# Substitutions in a nanobody directed at a diguanylate cyclase

The target was a diguanylate cyclase from an unclassified Sphingomonas.

Target sequence: MTIRQPRWAFHAVPSASASGLWECDLATEQLIWSDGVYDLFGLPRGVAIDRAATLAQYVPESRIAMECHRVAAIRDKTGFTVDAQIRVDGAVRWIRIAAHVECIDGAAVRLRGAKYDVTLERSLIAA

Starting nanobody, numbered sequentially: EVQLVESGGGLVQAGGSLRLSCAASGFTFSSSNFYWYRQAPGKEREWVAAILSDGGTAYADSVKGRFTISRDNSKNTVYLQMNSLKPEDTAVYYCNVLIIGRGRPPSDYWGQGTQVTVSS

The two are predicted to dock like this:
């Protein structure tokens, strides 16, 4: 299966490939992660994922920004790209979250996208 | 039935203050994130402020330091305290919630809006 994303919905990833792919069912908010996203969040691969629990790993300002972008994208049936900080094993990691909204019969049903580790990129900018 | 009802708008002189209220019903208030948007004549609707269920807040740059969003879970009400108002703050202000995860597609709810007019 090929993941298709509008170019403007995702920032170009600077020389790094995606850590992993993800989906969110919008009726239940159930998440599906590839192994790379589990690794990015420091969770054992294949464990059940609760969206509320994963939101707790976000630094508060990043959680707010991500939720605002996500709401706008779902409302407009478009996509979003946002950089966010998460805490993994006591350390902060920068991730880039990219997603688009999948619609069936005009209704938003799913978010599908990729997550990237951009810690190195962000450390160079923040200097 | 989900309802959002704004109140507290009106005419105020520049430098003045207003407090907007948004009374919410028909869904679980305490677990929901709320947003204020505004729309000036001839302009697109723009985001103003957000408050998450955990109390976290965010503001548009144009209102930071002047506007404060808050919530009272016991009254199912969201507030927007607007201080140091400027003529460019003149707009219809809307309360908004996007409800996700109720076993159906995302549902976007808006209040009717309340007019804020700031005279110079």
């Amino acid at each position: 299966m090929t993941i298709r994303q509008p170019r403007w919905a995702f920032h170009a990833v600077p020389s790094a490939s995606a850590s992993g792919l993800w989906e969110c069912d919008l009726a239940t908010e159930q998440l599906i992660w590839s192994d790379g996203v589990y690794d990015l969040f420091g969770l054992p691969r294949g464990v059940a994922i609760d969206r509320a629990a994963t939101l707790a790993q976000y630094v508060p300002e990043s959680r707010i920004a991500m939720e605002c972008h996500r709401v706008a994208a779902i409302r407009d049936k478009t996509g979003f790209t946002v950089d966010a900080q998460i805490r993994v094993d006591g350390a902060v990691r920068w991730i880039r979250i990219a997603a688009h909204v999948e619609c069936i019969d005009g209704a938003a049903v799913r978010l599908r996208g990729a997550k990237y580790d951009v810690t190195l990129e962000r450390s160079l900018i923040a200097a | 039935e989900v309802q959002l009802v704004e109140s507290g708008g009106g005419l105020v002189q520049a430098g003045g203050s207003l407090r907007l209220s948004c009374a919410a019903s028909g869904f679980t208030f305490s677990s929901s994130n709320f947003y204020w948007y505004r729309q000036a004549p001839g302009k697109e609707r723009e985001w103003v402020a957000a408050i998450l269920s955990d109390g976290g807040t965010a503001y548009a740059d144009s209102v930071k330091g002047r506007f404060t969003i808050s919530r009272d879970n016991s009254k199912n009400t969201v507030y927007l305290q607007m201080n140091s108002l400027k003529p460019e703050d003149t707009a219809v202000y809307y309360c908004n919630v996007l409800i996700i995860g109720r076993g159906r597609p995302p549902s976007d709810y808006w209040g009717q809006g309340t007019q804020v007019t700031v005279s110079s």

None of these binders was made or assayed, and all structures and effects on binding are predictions.

1. The first candidate carried I100V in CDR3, where Ile100 lay against Leu26 and Glu29 of the target. With this substitution, affinity was expected to fall sharply, and the starting nanobody remained the parent sequence. No reliable binding geometry emerged. Valine is only one carbon smaller, which suggested that this contact needed the full reach of isoleucine.

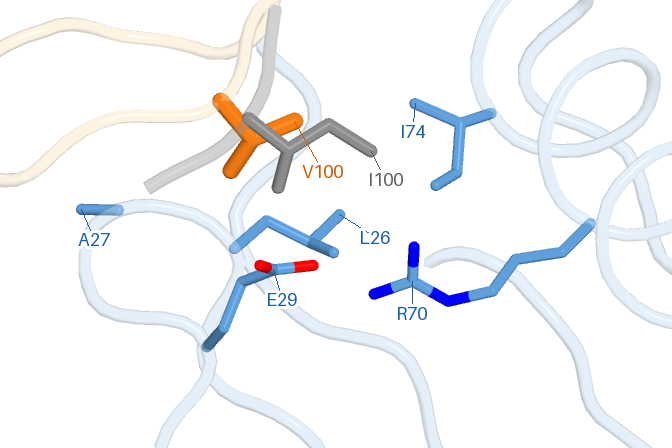
I100V overlaid on the parent pose, with the old side chain gray, the new one orange, and target residues including Leu26 and Glu29 blue. These views use one predicted model apiece and draw its polar contacts as dashes; the text follows the consensus of the predictions, so the two can differ.

2. G103T added a side chain at Gly103 of CDR3, whose backbone was hydrogen-bonded to that of target Ala27. On evaluation, the candidate was predicted to bind far more weakly than the parent sequence and was dropped. It could not be placed with confidence. Threonine may have crowded the target loop or resisted a backbone conformation open to glycine.

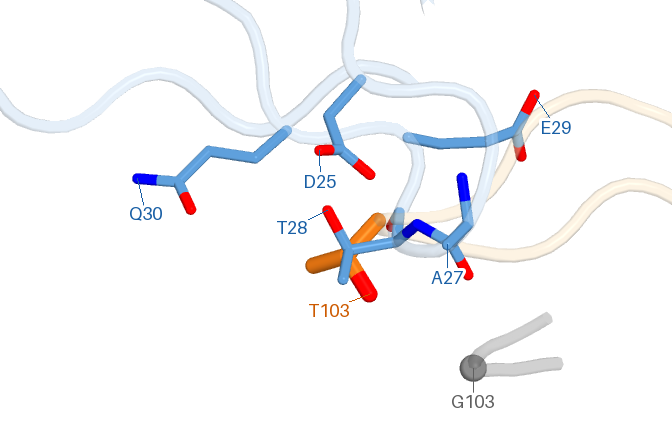
G103T overlaid on the parent pose near target Ala27, Thr28 and Glu29.

3. D54E lengthened Asp54 of CDR2, which formed a salt bridge with target Arg63. Introduced into the parent sequence, it severely impaired modelled binding and was not kept. The new contacts were uncertain. Since the charge was conserved, the position of the carboxylate or the fit of the shorter residue in its loop probably mattered.

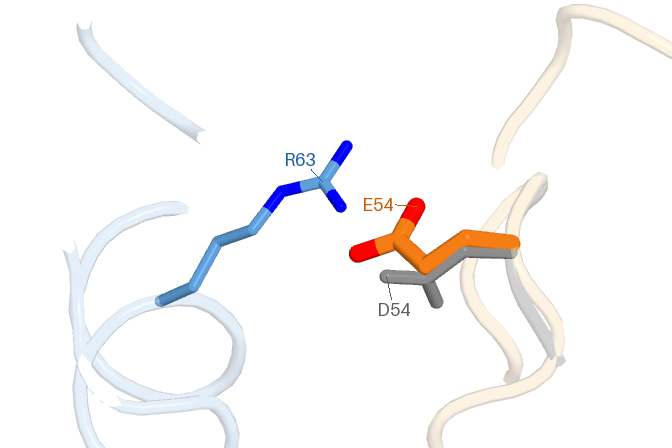
D54E overlaid on the parent pose beside target Arg63.

4. D54T replaced the same aspartate, the partner of target Arg63, with a short, neutral residue. The computed verdict was strongly destabilizing for binding, and Asp54 stayed. No convincing complex was found. Threonine cannot form a salt bridge, so the two results together suggested a need for both the charge and the shape of aspartate.

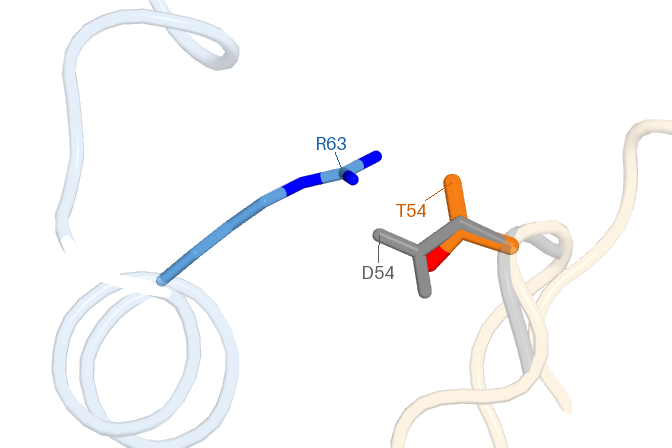
D54T overlaid on the parent pose beside target Arg63.

5. N33E altered Asn33 of CDR1, which only grazed target Glu67. After this substitution, predicted affinity stayed about level, and the parent sequence was retained. Glu33 sat near the like charge of Glu67, while nanobody Tyr37 gained packing against target Arg75. That gain may have offset some repulsion, or solvent may have screened the charges.

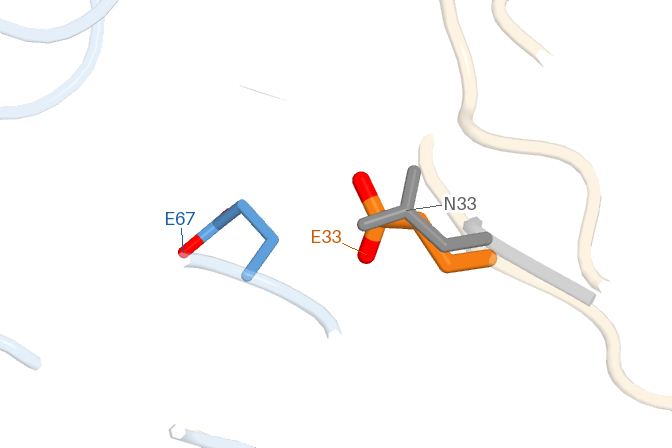
N33E beside target Glu67.

6. R102N changed Arg102 of CDR3, which shared a main-chain hydrogen bond with target Ala27. This candidate was computed to bind more strongly and became the parent sequence. Asn102 kept the bond, while nanobody Pro105 lost its contact with target Ala107. The contacts did not explain the gain, although asparagine readily adopts turn conformations and may have suited this glycine-flanked position.

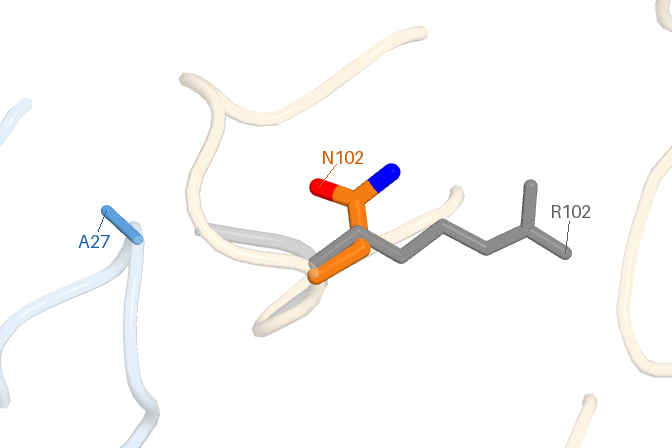
R102N beside target Ala27.

7. N96D and G103I were made together in CDR3, where Asn96 hydrogen-bonded to target Arg75 and Gly103 to the backbone of target Ala27. Placed in the parent sequence, the pair greatly weakened predicted binding and was discarded. The model gave no dependable arrangement. A branched residue at 103 may have disturbed the loop, as suspected for threonine, but the two effects could not be separated.

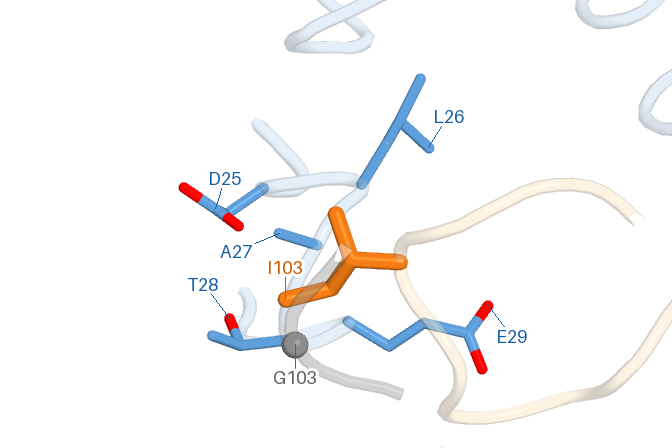
G103I overlaid on the parent pose near target Leu26, Ala27 and Thr28.

8. G101S and P106L both altered CDR3. Gly101 bonded to the backbone of target Leu26, and Pro106 rested in the target patch around Leu26 and Ile74. The prediction was a marked destabilization of binding, and neither substitution was kept. The bound position was unresolved. Glycine permits unusual backbone angles and proline restricts them, so either replacement could have reshaped the loop.

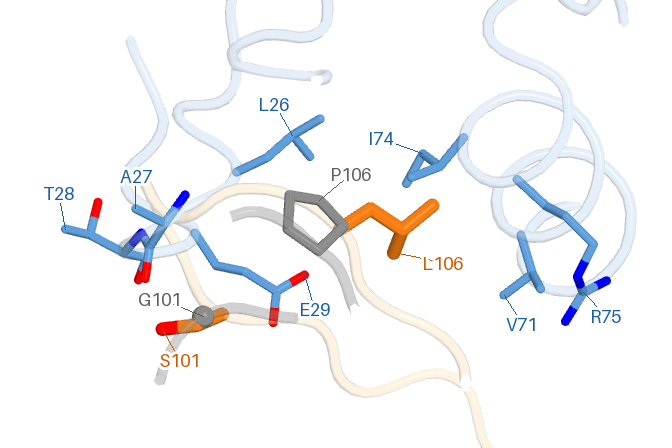
G101S and P106L overlaid on the parent pose near target Leu26, Ala27 and Ile74.

9. L98M replaced Leu98 of CDR3, which sat against Val71 and Ile74 on a target helix. With methionine there, affinity was expected to rise substantially, and the candidate became the parent sequence. Met98 kept those contacts and also reached target Arg75, while nanobody Asn33 gained a hydrogen bond to target Glu67. The longer, unbranched side chain probably followed the helix surface better and let the neighbouring loop settle.

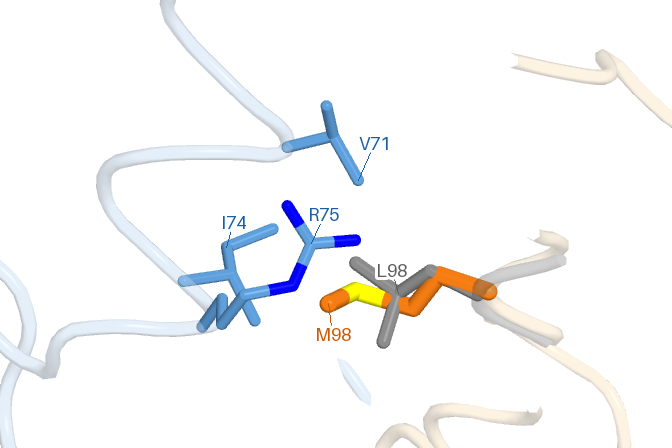
L98M with target Val71, Ile74 and Arg75.

10. G103K put lysine in place of Gly103, a backbone partner of target Ala27. When assessed, this binder was predicted to hold far more weakly than the parent sequence and was set aside. No well-defined complex resulted. Lysine is unbranched, so the difficulty at 103 seemed to lie in giving up glycine rather than in branching alone.

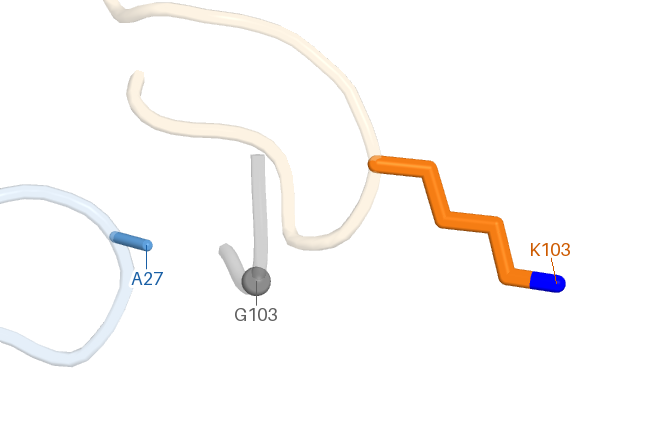
G103K overlaid on the parent pose beside target Ala27.

11. T57A trimmed Thr57 of CDR2, which made only glancing contact with target Ile64. Swapped into the parent sequence, it left modelled binding essentially unaltered and was not adopted. Ala57 brushed Ile64 just as lightly, suggesting that the threonine hydroxyl and methyl groups had contributed little.

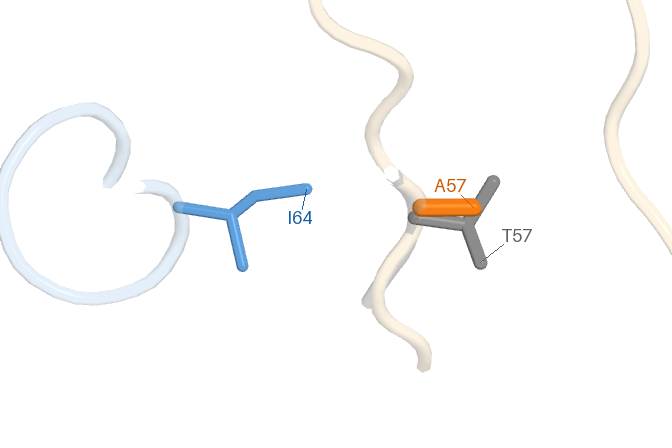
T57A beside target Ile64.

12. N33H and N96E replaced nanobody asparagines that hydrogen-bonded to target Glu67 and Arg75, respectively. The computed effect on binding was heavily destabilizing, and both asparagines stayed. No trustworthy contacts could be assigned. Glutamate complements arginine in charge, but either larger side chain may have fitted poorly where a compact amide had been.

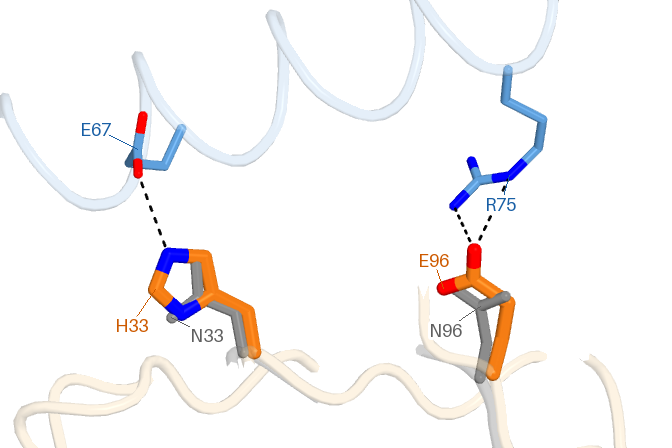
N33H and N96E with target Glu67 and Arg75.

13. D54K reversed the charge of nanobody Asp54, the salt-bridge partner of target Arg63. In this case affinity was predicted to drop steeply, and the parent sequence stood. The candidate found no clear orientation on the target. Loss of the bridge and repulsion from Arg63 were likely causes, consistent with a specific preference for aspartate.

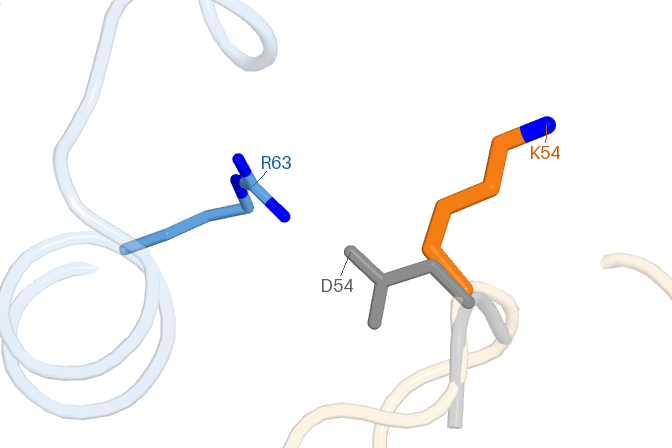
D54K overlaid on the parent pose beside target Arg63.

14. T57A and A58G were combined in CDR2, where Thr57 skimmed target Ile64 and Ala58 packed against it. On evaluation, the candidate was predicted to bind more strongly, and it became the parent sequence. Both new residues touched Ile64 only faintly, so the contacts did not account for the gain. Because T57A alone had been neutral, A58G was implicated, by itself or together with Ala57, perhaps through added backbone freedom.

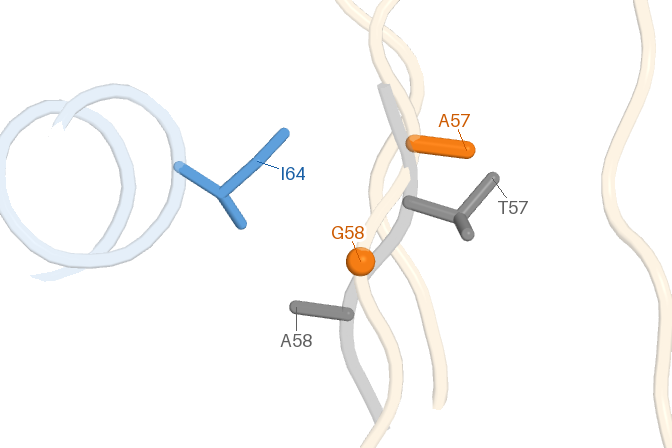
T57A and A58G beside target Ile64.

15. G101M and D108W enlarged two CDR3 residues. Gly101 bonded to the main chain of target Leu26, while Asp108 lay against target Arg75 and formed a salt bridge with it. Built into the parent sequence, the pair badly impaired computed binding and was rejected. The mode of binding was left in doubt. Distortion of the loop, loss of the salt bridge or the added bulk could each have been responsible.

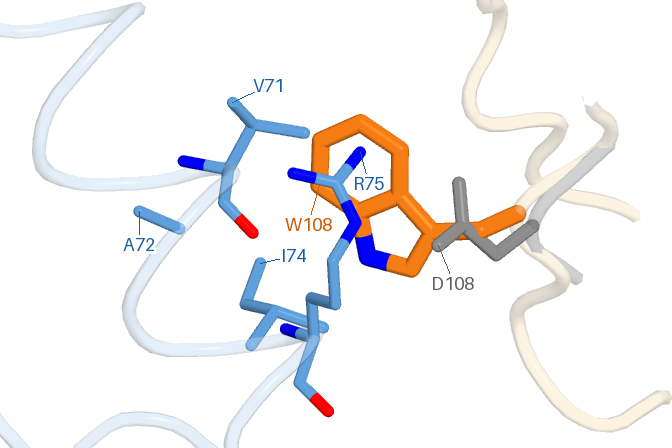
D108W overlaid on the parent pose near target Val71, Ile74 and Arg75.

The best design was candidate 14, which carried T57A, A58G, L98M and R102N. It was predicted to bind far better than the starting nanobody, and its interface was modelled with confidence.

Final sequence: EVQLVESGGGLVQAGGSLRLSCAASGFTFSSSNFYWYRQAPGKEREWVAAILSDGGAGYADSVKGRFTISRDNSKNTVYLQMNSLKPEDTAVYYCNVMIIGNGRPPSDYWGQGTQVTVSS

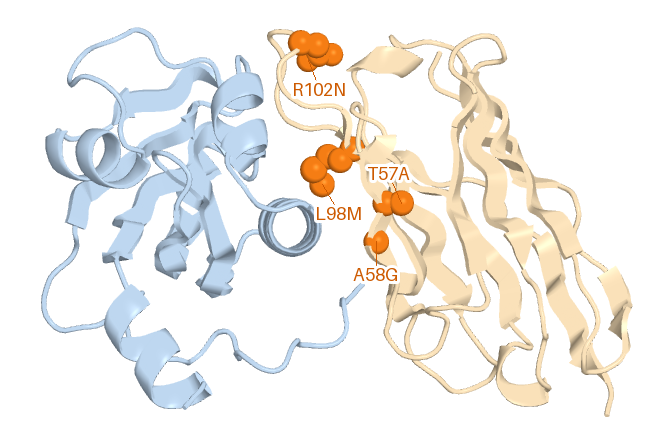
The final complex, with the target pale blue, the nanobody pale orange and the side chains that differ from the start as orange spheres.

The predictions favored a binder that covered the target helix with well-fitted nonpolar side chains. Methionine was preferred to leucine at binder position 98, against target Val71, Ile74 and Arg75. Binder Tyr35, Trp47 and Leu52, none of them varied, supplied further packing along the helix. The charged residues of that helix were met by polar partners: binder Asp54 for target Arg63, Asn33 for Glu67, and Tyr37, Asn96 and Asp108 for Arg75. Near target Ile64, the small pair Ala57 and Gly58 was favored.

At target Leu26 and Ala27, the predictions favored backbone pairing through binder Gly101, Asn102 and Gly103, flanked by packing from Ile100 and Pro106. The clearest changes to avoid were shortening Ile100, adding a side chain at 103 and replacing Asp54, even with glutamate. Substitutions at binder positions 96, 101, 106 and 108 were disfavored only in pairs, so their individual requirements remained less certain.